Researcher: The target is a protein adenylyltransferase from Methanocorpusculum sp.: MRDHVLSLLAEHIQEIRTRFGIDTLQLFGSVSRGEDTPLSDIDLLYTFQPGALSLEHVAGLEDYLEDLFERRVDLVSRKWINPYFRDTVLREAISV

The starting nanobody, numbered sequentially along its chain, is: EVQLVESGGGLVQAGGSLRLSCVASGISARIYNMAWYRQPPGNERDWVATILLSRTGYADSVKGRFTVSRDNAKNTLYLQMNSLEPEDTATYYCWDGRSGIWGQGTLVTVSS

Modeller: All structures and binding outcomes here are computed, and none is measured.

Researcher: What does the first trial, R98K in the binder's CDR3, do?

Modeller: R98 forms a salt bridge with target E62. With lysine, predicted affinity rises, and this becomes the template, the best design so far. K98 keeps the bridge, rests against target V58 and hydrogen-bonds through its backbone to target Y46. Binder R30 also gains bridges to target D41 and D74. The slimmer cation may simply fit better.

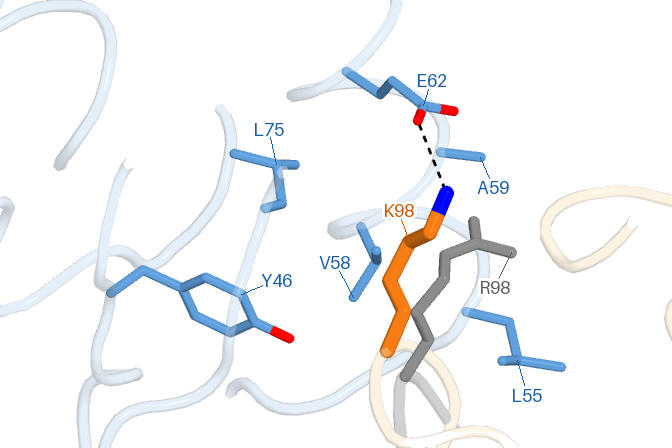
R98K near target Y46, V58 and E62, with the old side chain gray, the new one orange and target residues blue. These views use one predicted model apiece and draw its polar contacts as dashes; the text counts only contacts that most of the models share.

Researcher: What about Y32H+L52E+L53A+Y58F?

Modeller: Y32 contacts target D74 and L75, the leucines cover a patch including target F28, V76 and F85, and Y58 grazes target Y84. Predicted binding is far weaker, with no reliable pose. Charging one leucine site and shrinking the other probably spoils nonpolar packing.

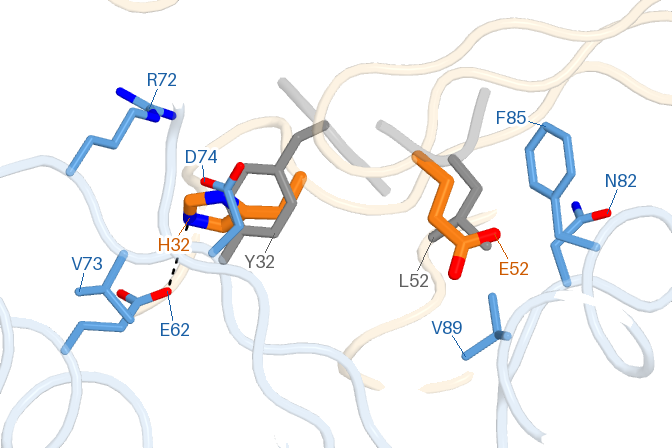
Y32H and L52E with target E62, D74, N82 and F85.

Researcher: And T56L+G97S?

Modeller: T56 only brushes target Y84 and F85, as G97 does target S77 and W80. The variant is far inferior by the score. Those light contacts persist, while binder R30 loses its bridge to target D41 and binder T50 gains a hydrogen bond to target N82. That hardly explains so large a drop.

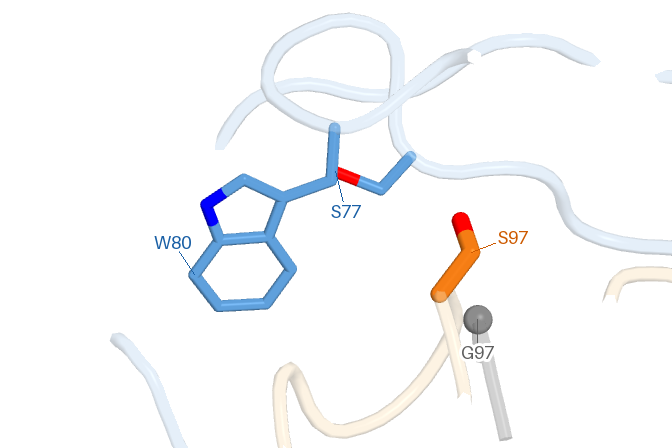
G97S beside target S77 and W80.

Researcher: How does T50L fare?

Modeller: T50, in CDR2, sits against target F85. Predicted affinity falls sharply. L50 adds contact with target N82, while binder R30 shifts from target D41 and R72 toward E62 and D63. The larger side chain may nudge the whole binder into a poorer fit.

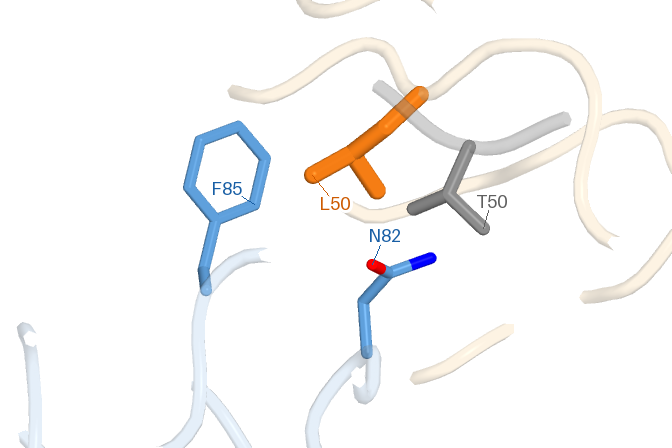
T50L beside target N82 and F85.

Researcher: What happens with R30I+T50A+R55Y+T56K?

Modeller: R30, in CDR1, bridges to target D41, E66 and D74, and R55 to target E92. Both threonines lie by target F85. This design is much less likely to bind, by the model. I30 still touches target R72, and A50 and Y55 touch F85, but those salt bridges vanish. Leaving the acids unpaired is a plausible cost.

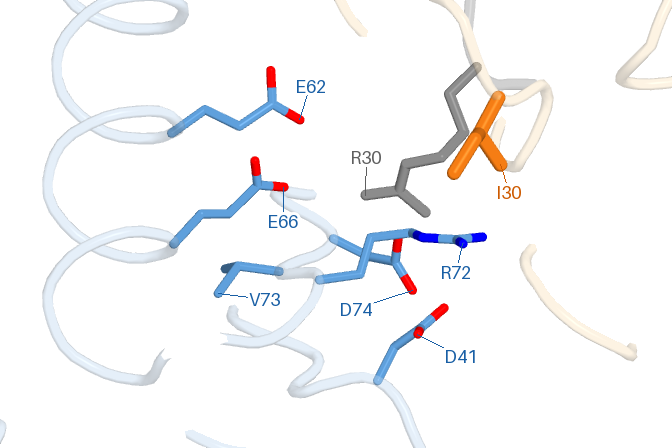
R30I among target D41, E66, R72 and D74.

Researcher: And Y32L+T50L?

Modeller: Y32, in CDR1, lies on target D74 and L75 and hydrogen-bonds to the L75 backbone, while T50 meets target F85. Predicted binding is stronger, making this the template. L32 keeps only the D74 contact, L50 spans target N82, Y84 and F85, and binder N33 gains a hydrogen bond to the backbone of target W80. Since T50L alone is harmful, trimming residue 32 may let the binder settle so that L50 fits.

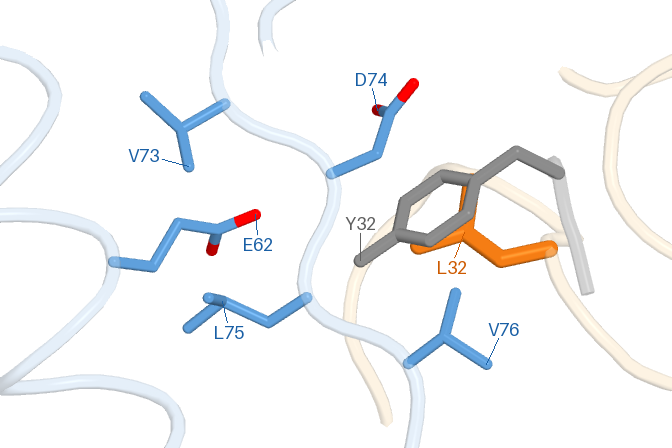
Y32L near target D74, L75 and V76.

Researcher: What does T56L+G97S do on this template?

Modeller: T56 again skims target Y84 and F85, and G97 target S77 and W80. Predicted affinity falls steeply. S97 now presses on W80, and binder N33 loses its bond to that residue's backbone. The loop may need glycine's small size or flexibility, though the swaps are not separated.

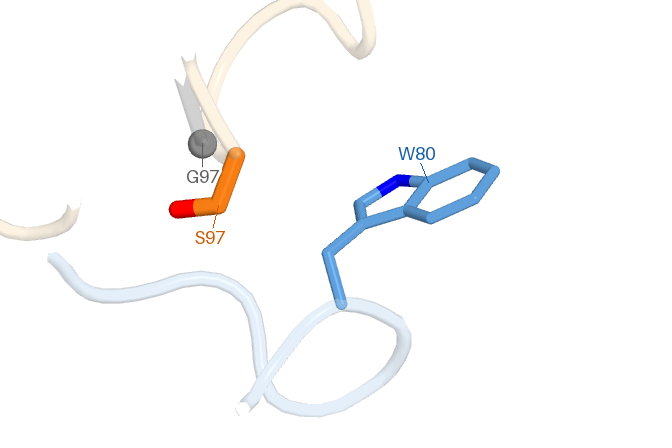
G97S next to target W80.

Researcher: How about R30K+L32Y+G97S+K98R?

Modeller: R30 pairs with target E62, E66 and D74 and bonds to the V73 backbone. L32 touches target D74, while G97 and K98 make glancing contacts, including target W80 and Y46 respectively. The result is far inferior by the score, and its placement is uncertain. Lysine may not reproduce arginine's spread of hydrogen bonds at 30, but the swaps also restore the unfavorable pairing of binder Y32 and L50.

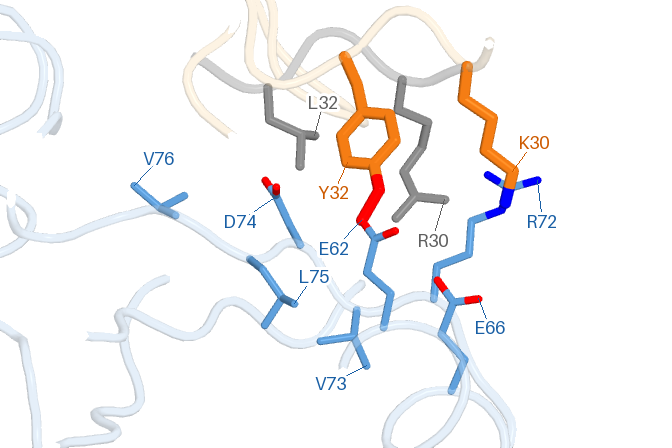
R30K and L32Y with target E62, E66, V73 and D74.

Researcher: And N33D+T56D+G57Y+S99D?

Modeller: N33 bonds to the backbone of target W80. T56 and G57 graze target Y84 and F85, and S99 grazes target L55. Predicted binding is much weaker, and no dependable complex emerges. The aspartates may be repelled by an already acidic target.

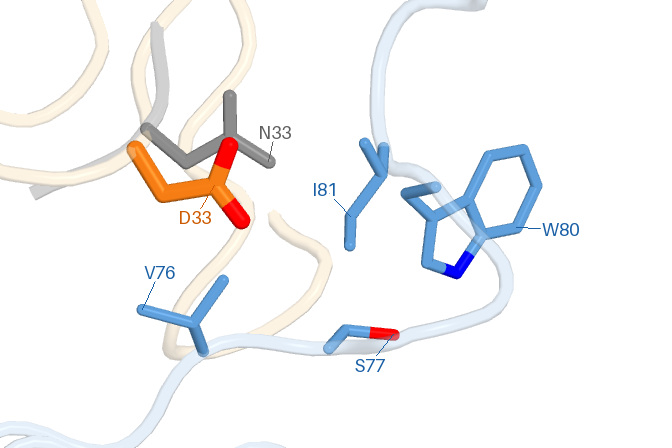
N33D near target V76, S77, W80 and I81.

Researcher: What comes of T56L+K98E+S99R+G100L?

Modeller: The old residues touch only lightly: T56 at target Y84 and F85, K98 at target Y46, L55 and L75, S99 at target L55, and G100 at target W80. The variant is more likely to bind, by the model, and becomes the template. E98 hydrogen-bonds to target Y46 and the S77 backbone and lies against V76. R99 rests on target L55 and L100 on target W80, which binder W95 releases. L56 stays peripheral. A better-engaged CDR3 is the likely reason, though no single swap can take the credit.

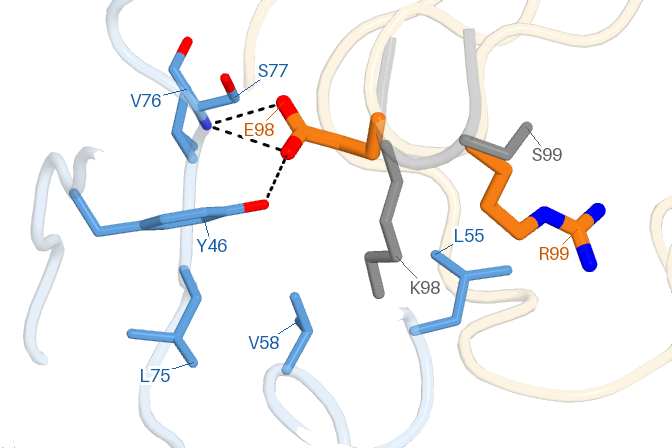
K98E and S99R with target Y46, L55, V76 and S77.

Researcher: And I51W+L100I?

Modeller: I51 hardly reaches target F85, and L100 leans on target W80. Predicted affinity is about unchanged, so the template stays. I100 keeps the W80 contact and W51 has no steady partner, suggesting that either aliphatic side chain serves at 100 and that 51 contributes little directly.

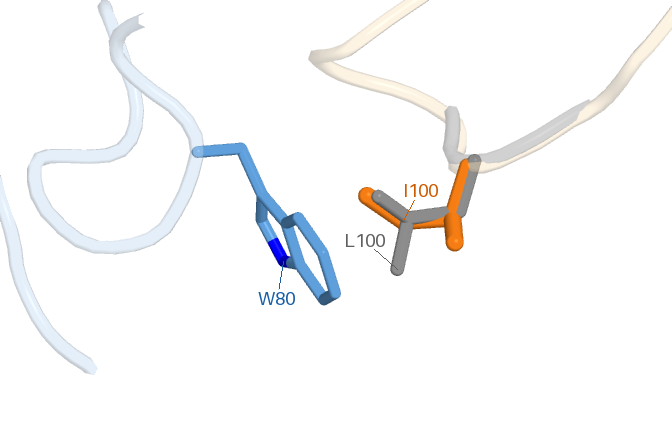
L100I beside target W80.

Researcher: What about I51Y+L52Q?

Modeller: I51 is marginal, whereas L52 nestles against target V76 and F85. Predicted binding is far weaker, without a trustworthy pose. Because position 51 tolerates tryptophan, a polar glutamine facing that hydrophobic patch is the likelier cause.

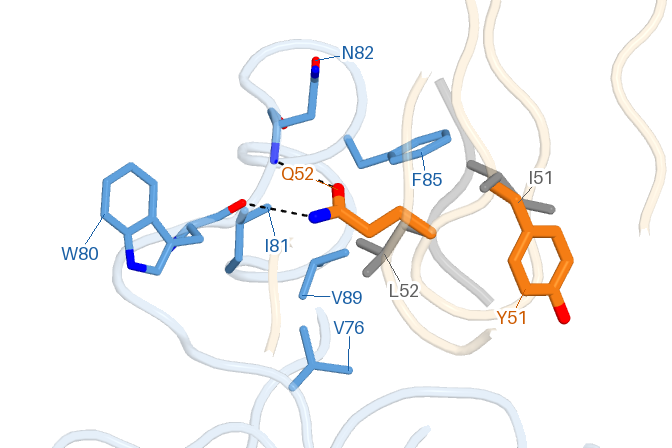
L52Q and I51Y near target V76, I81 and F85.

Researcher: How does L32Y+L50T+G97S+E98Y do?

Modeller: L32 touches target D74, L50 covers target N82, Y84 and F85, G97 skims target W80, and E98 bonds to target Y46 and S77. It is inferior by the score. Y32 bonds to the target L75 backbone and T50 to target N82, but Y98 merely rests on target V58, and binder N33 loses its bond to W80. The new hydrogen bonds apparently do not repay the losses.

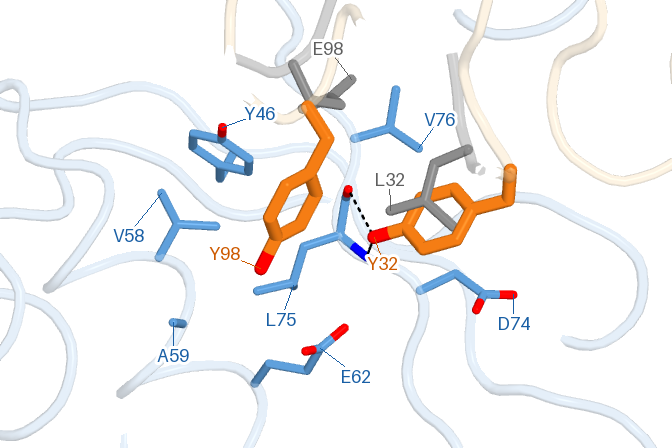
E98Y and L32Y with target Y46, V58, D74 and L75.

Researcher: And S28Y+R55V?

Modeller: S28 brushes the target helix bearing L55, V58 and A59. R55 lies along target F85 and V89 and pairs with E92. Predicted affinity falls a long way, leaving no credible pose. Valine cannot supply arginine's reach or charge, although tyrosine crowding the helix could also matter.

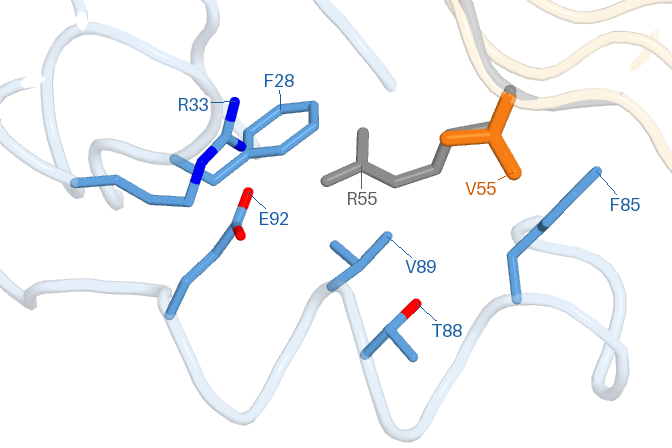
R55V, overlaid on the template's pose, with target F85, V89 and E92.

Researcher: What does I27R+R30Y+L52W+L53Y give?

Modeller: I27 contacts target L55, E56 and A59, and R30 bridges to target E62 and E66. L52 meets target V76 and F85, and L53 target F28, D43, D74 and V76. By the model, the variant is far less likely to bind, and it finds no clear placement. Lost charge pairing and bulky rings in leucine-sized spaces are both plausible causes.

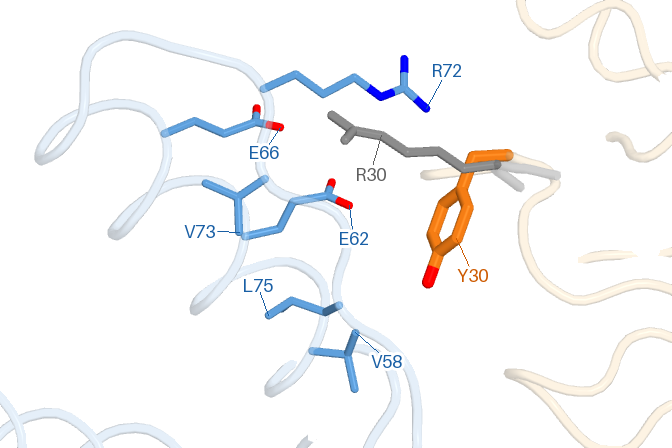
R30Y, overlaid on the template's pose, with target E62, E66 and R72.

Researcher: And I51V+L53Y+L56S+E98F?

Modeller: I51 and L56 graze target F85, L53 sits by target F28 and D43, and E98 bonds to target Y46 and S77. The design is greatly inferior by the score, with its contacts unresolved. Phenylalanine cannot make glutamate's hydrogen bonds, and tyrosine may be too large at 53.

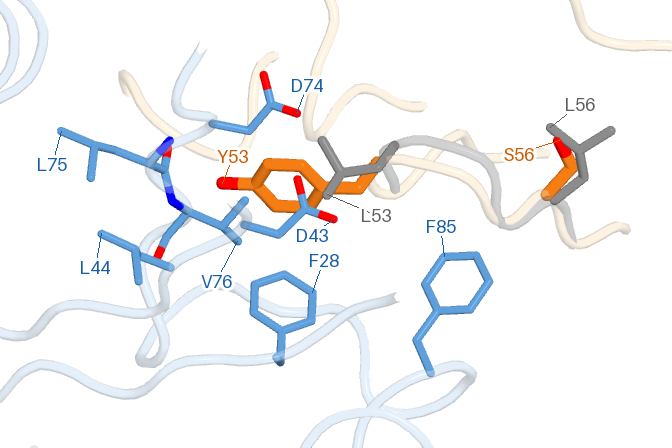
L53Y and L56S, overlaid on the template's pose, with target F28, D43, D74 and F85.

Researcher: What about L32V+L53F+Y58I+R99P?

Modeller: Both leucines touch target D74, with L53 also on F28. Y58 skims target Y84, and R99 rests on target L55. Predicted binding is much weaker, and the model settles on no firm arrangement. A ring at 53 is again suspect, but proline could equally distort CDR3.

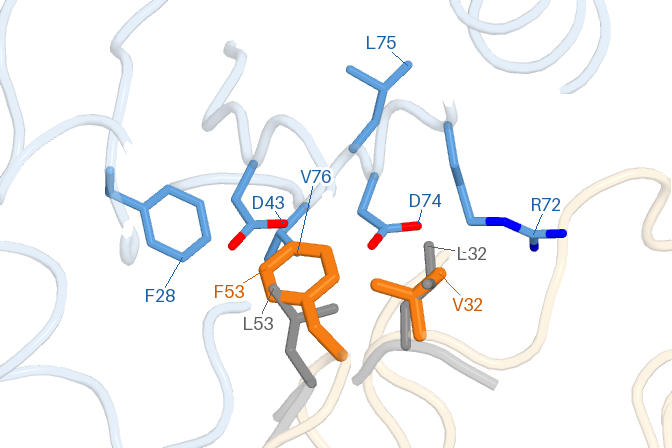
L53F and L32V near target F28, D43, D74 and V76.

Researcher: What does L50T do alone?

Modeller: L50 spans target N82, Y84 and F85. Predicted affinity falls. Threonine retains only F85, so leucine's broader packing probably helps here. The preference is the reverse of that in the earlier template with binder Y32, so a swap's value depends on the rest of the design.

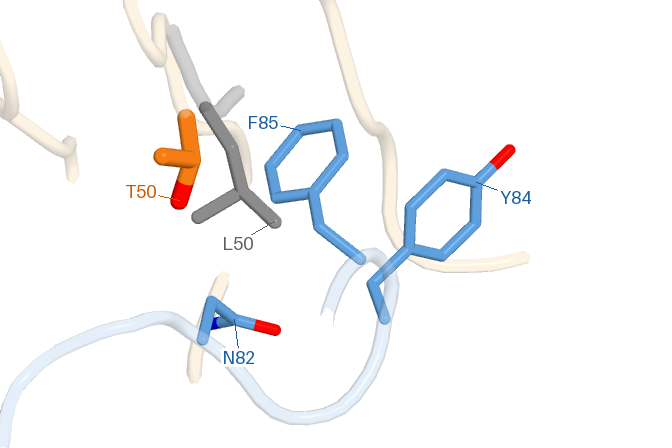
L50T beside target N82, Y84 and F85.

Researcher: And L52Y?

Modeller: L52 fits against target V76 and F85. The variant is much less likely to bind, by the model. Tyrosine keeps F85 and reaches target I81, N82 and V89, but leaves V76, while binder E98 loses its hydrogen bond to target Y46. The ring may lever the binder out of position despite touching more residues.

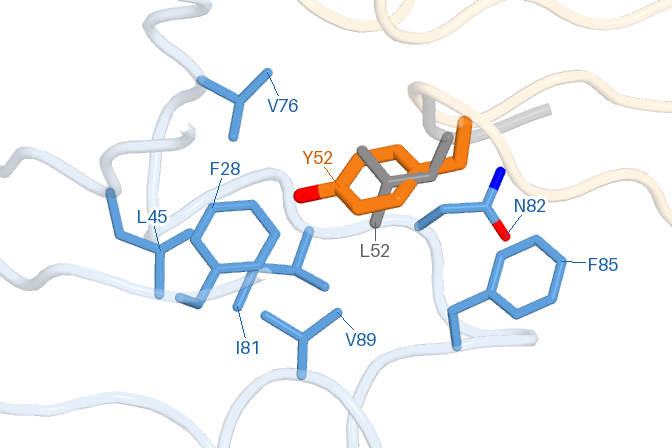
L52Y among target V76, I81, N82, F85 and V89.

Researcher: Which design is best overall?

Modeller: The template carrying Y32L+T50L+T56L+R98E+S99R+G100L, which is far superior to the start by the score and has a confidently predicted interface: EVQLVESGGGLVQAGGSLRLSCVASGISARILNMAWYRQPPGNERDWVALILLSRLGYADSVKGRFTVSRDNAKNTLYLQMNSLEPEDTATYYCWDGERLIWGQGTLVTVSS

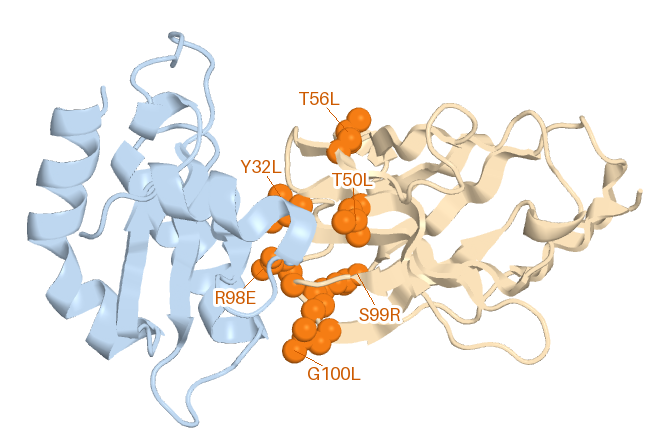
The whole final complex, with the target pale blue, the binder pale orange and side chains that differ from the start as orange spheres.

Researcher: So what does this target want from a binder?

Modeller: The predictions favor medium-sized hydrophobic side chains in CDR2, with leucines at 50, 52 and 53 covering target F28, V76, Y84 and F85. Binder L50 is favored alongside leucine at 32, but not tyrosine. Around that core, they favor keeping binder R30 for target E62 and E66, binder R55 for target E92, and binder N33 for the target W80 backbone. In CDR3 they favor, as a group, glutamate at 98 bonding to target Y46 and S77, arginine at 99 against target L55, and leucine or isoleucine at 100 on target W80.

They disfavor tyrosine at binder position 52. On the less direct evidence of combined swaps, they also argue against polar residues at 52, rings at 53, serine for glycine at 97, clusters of added aspartates, and giving up the arginines at 30 and 55.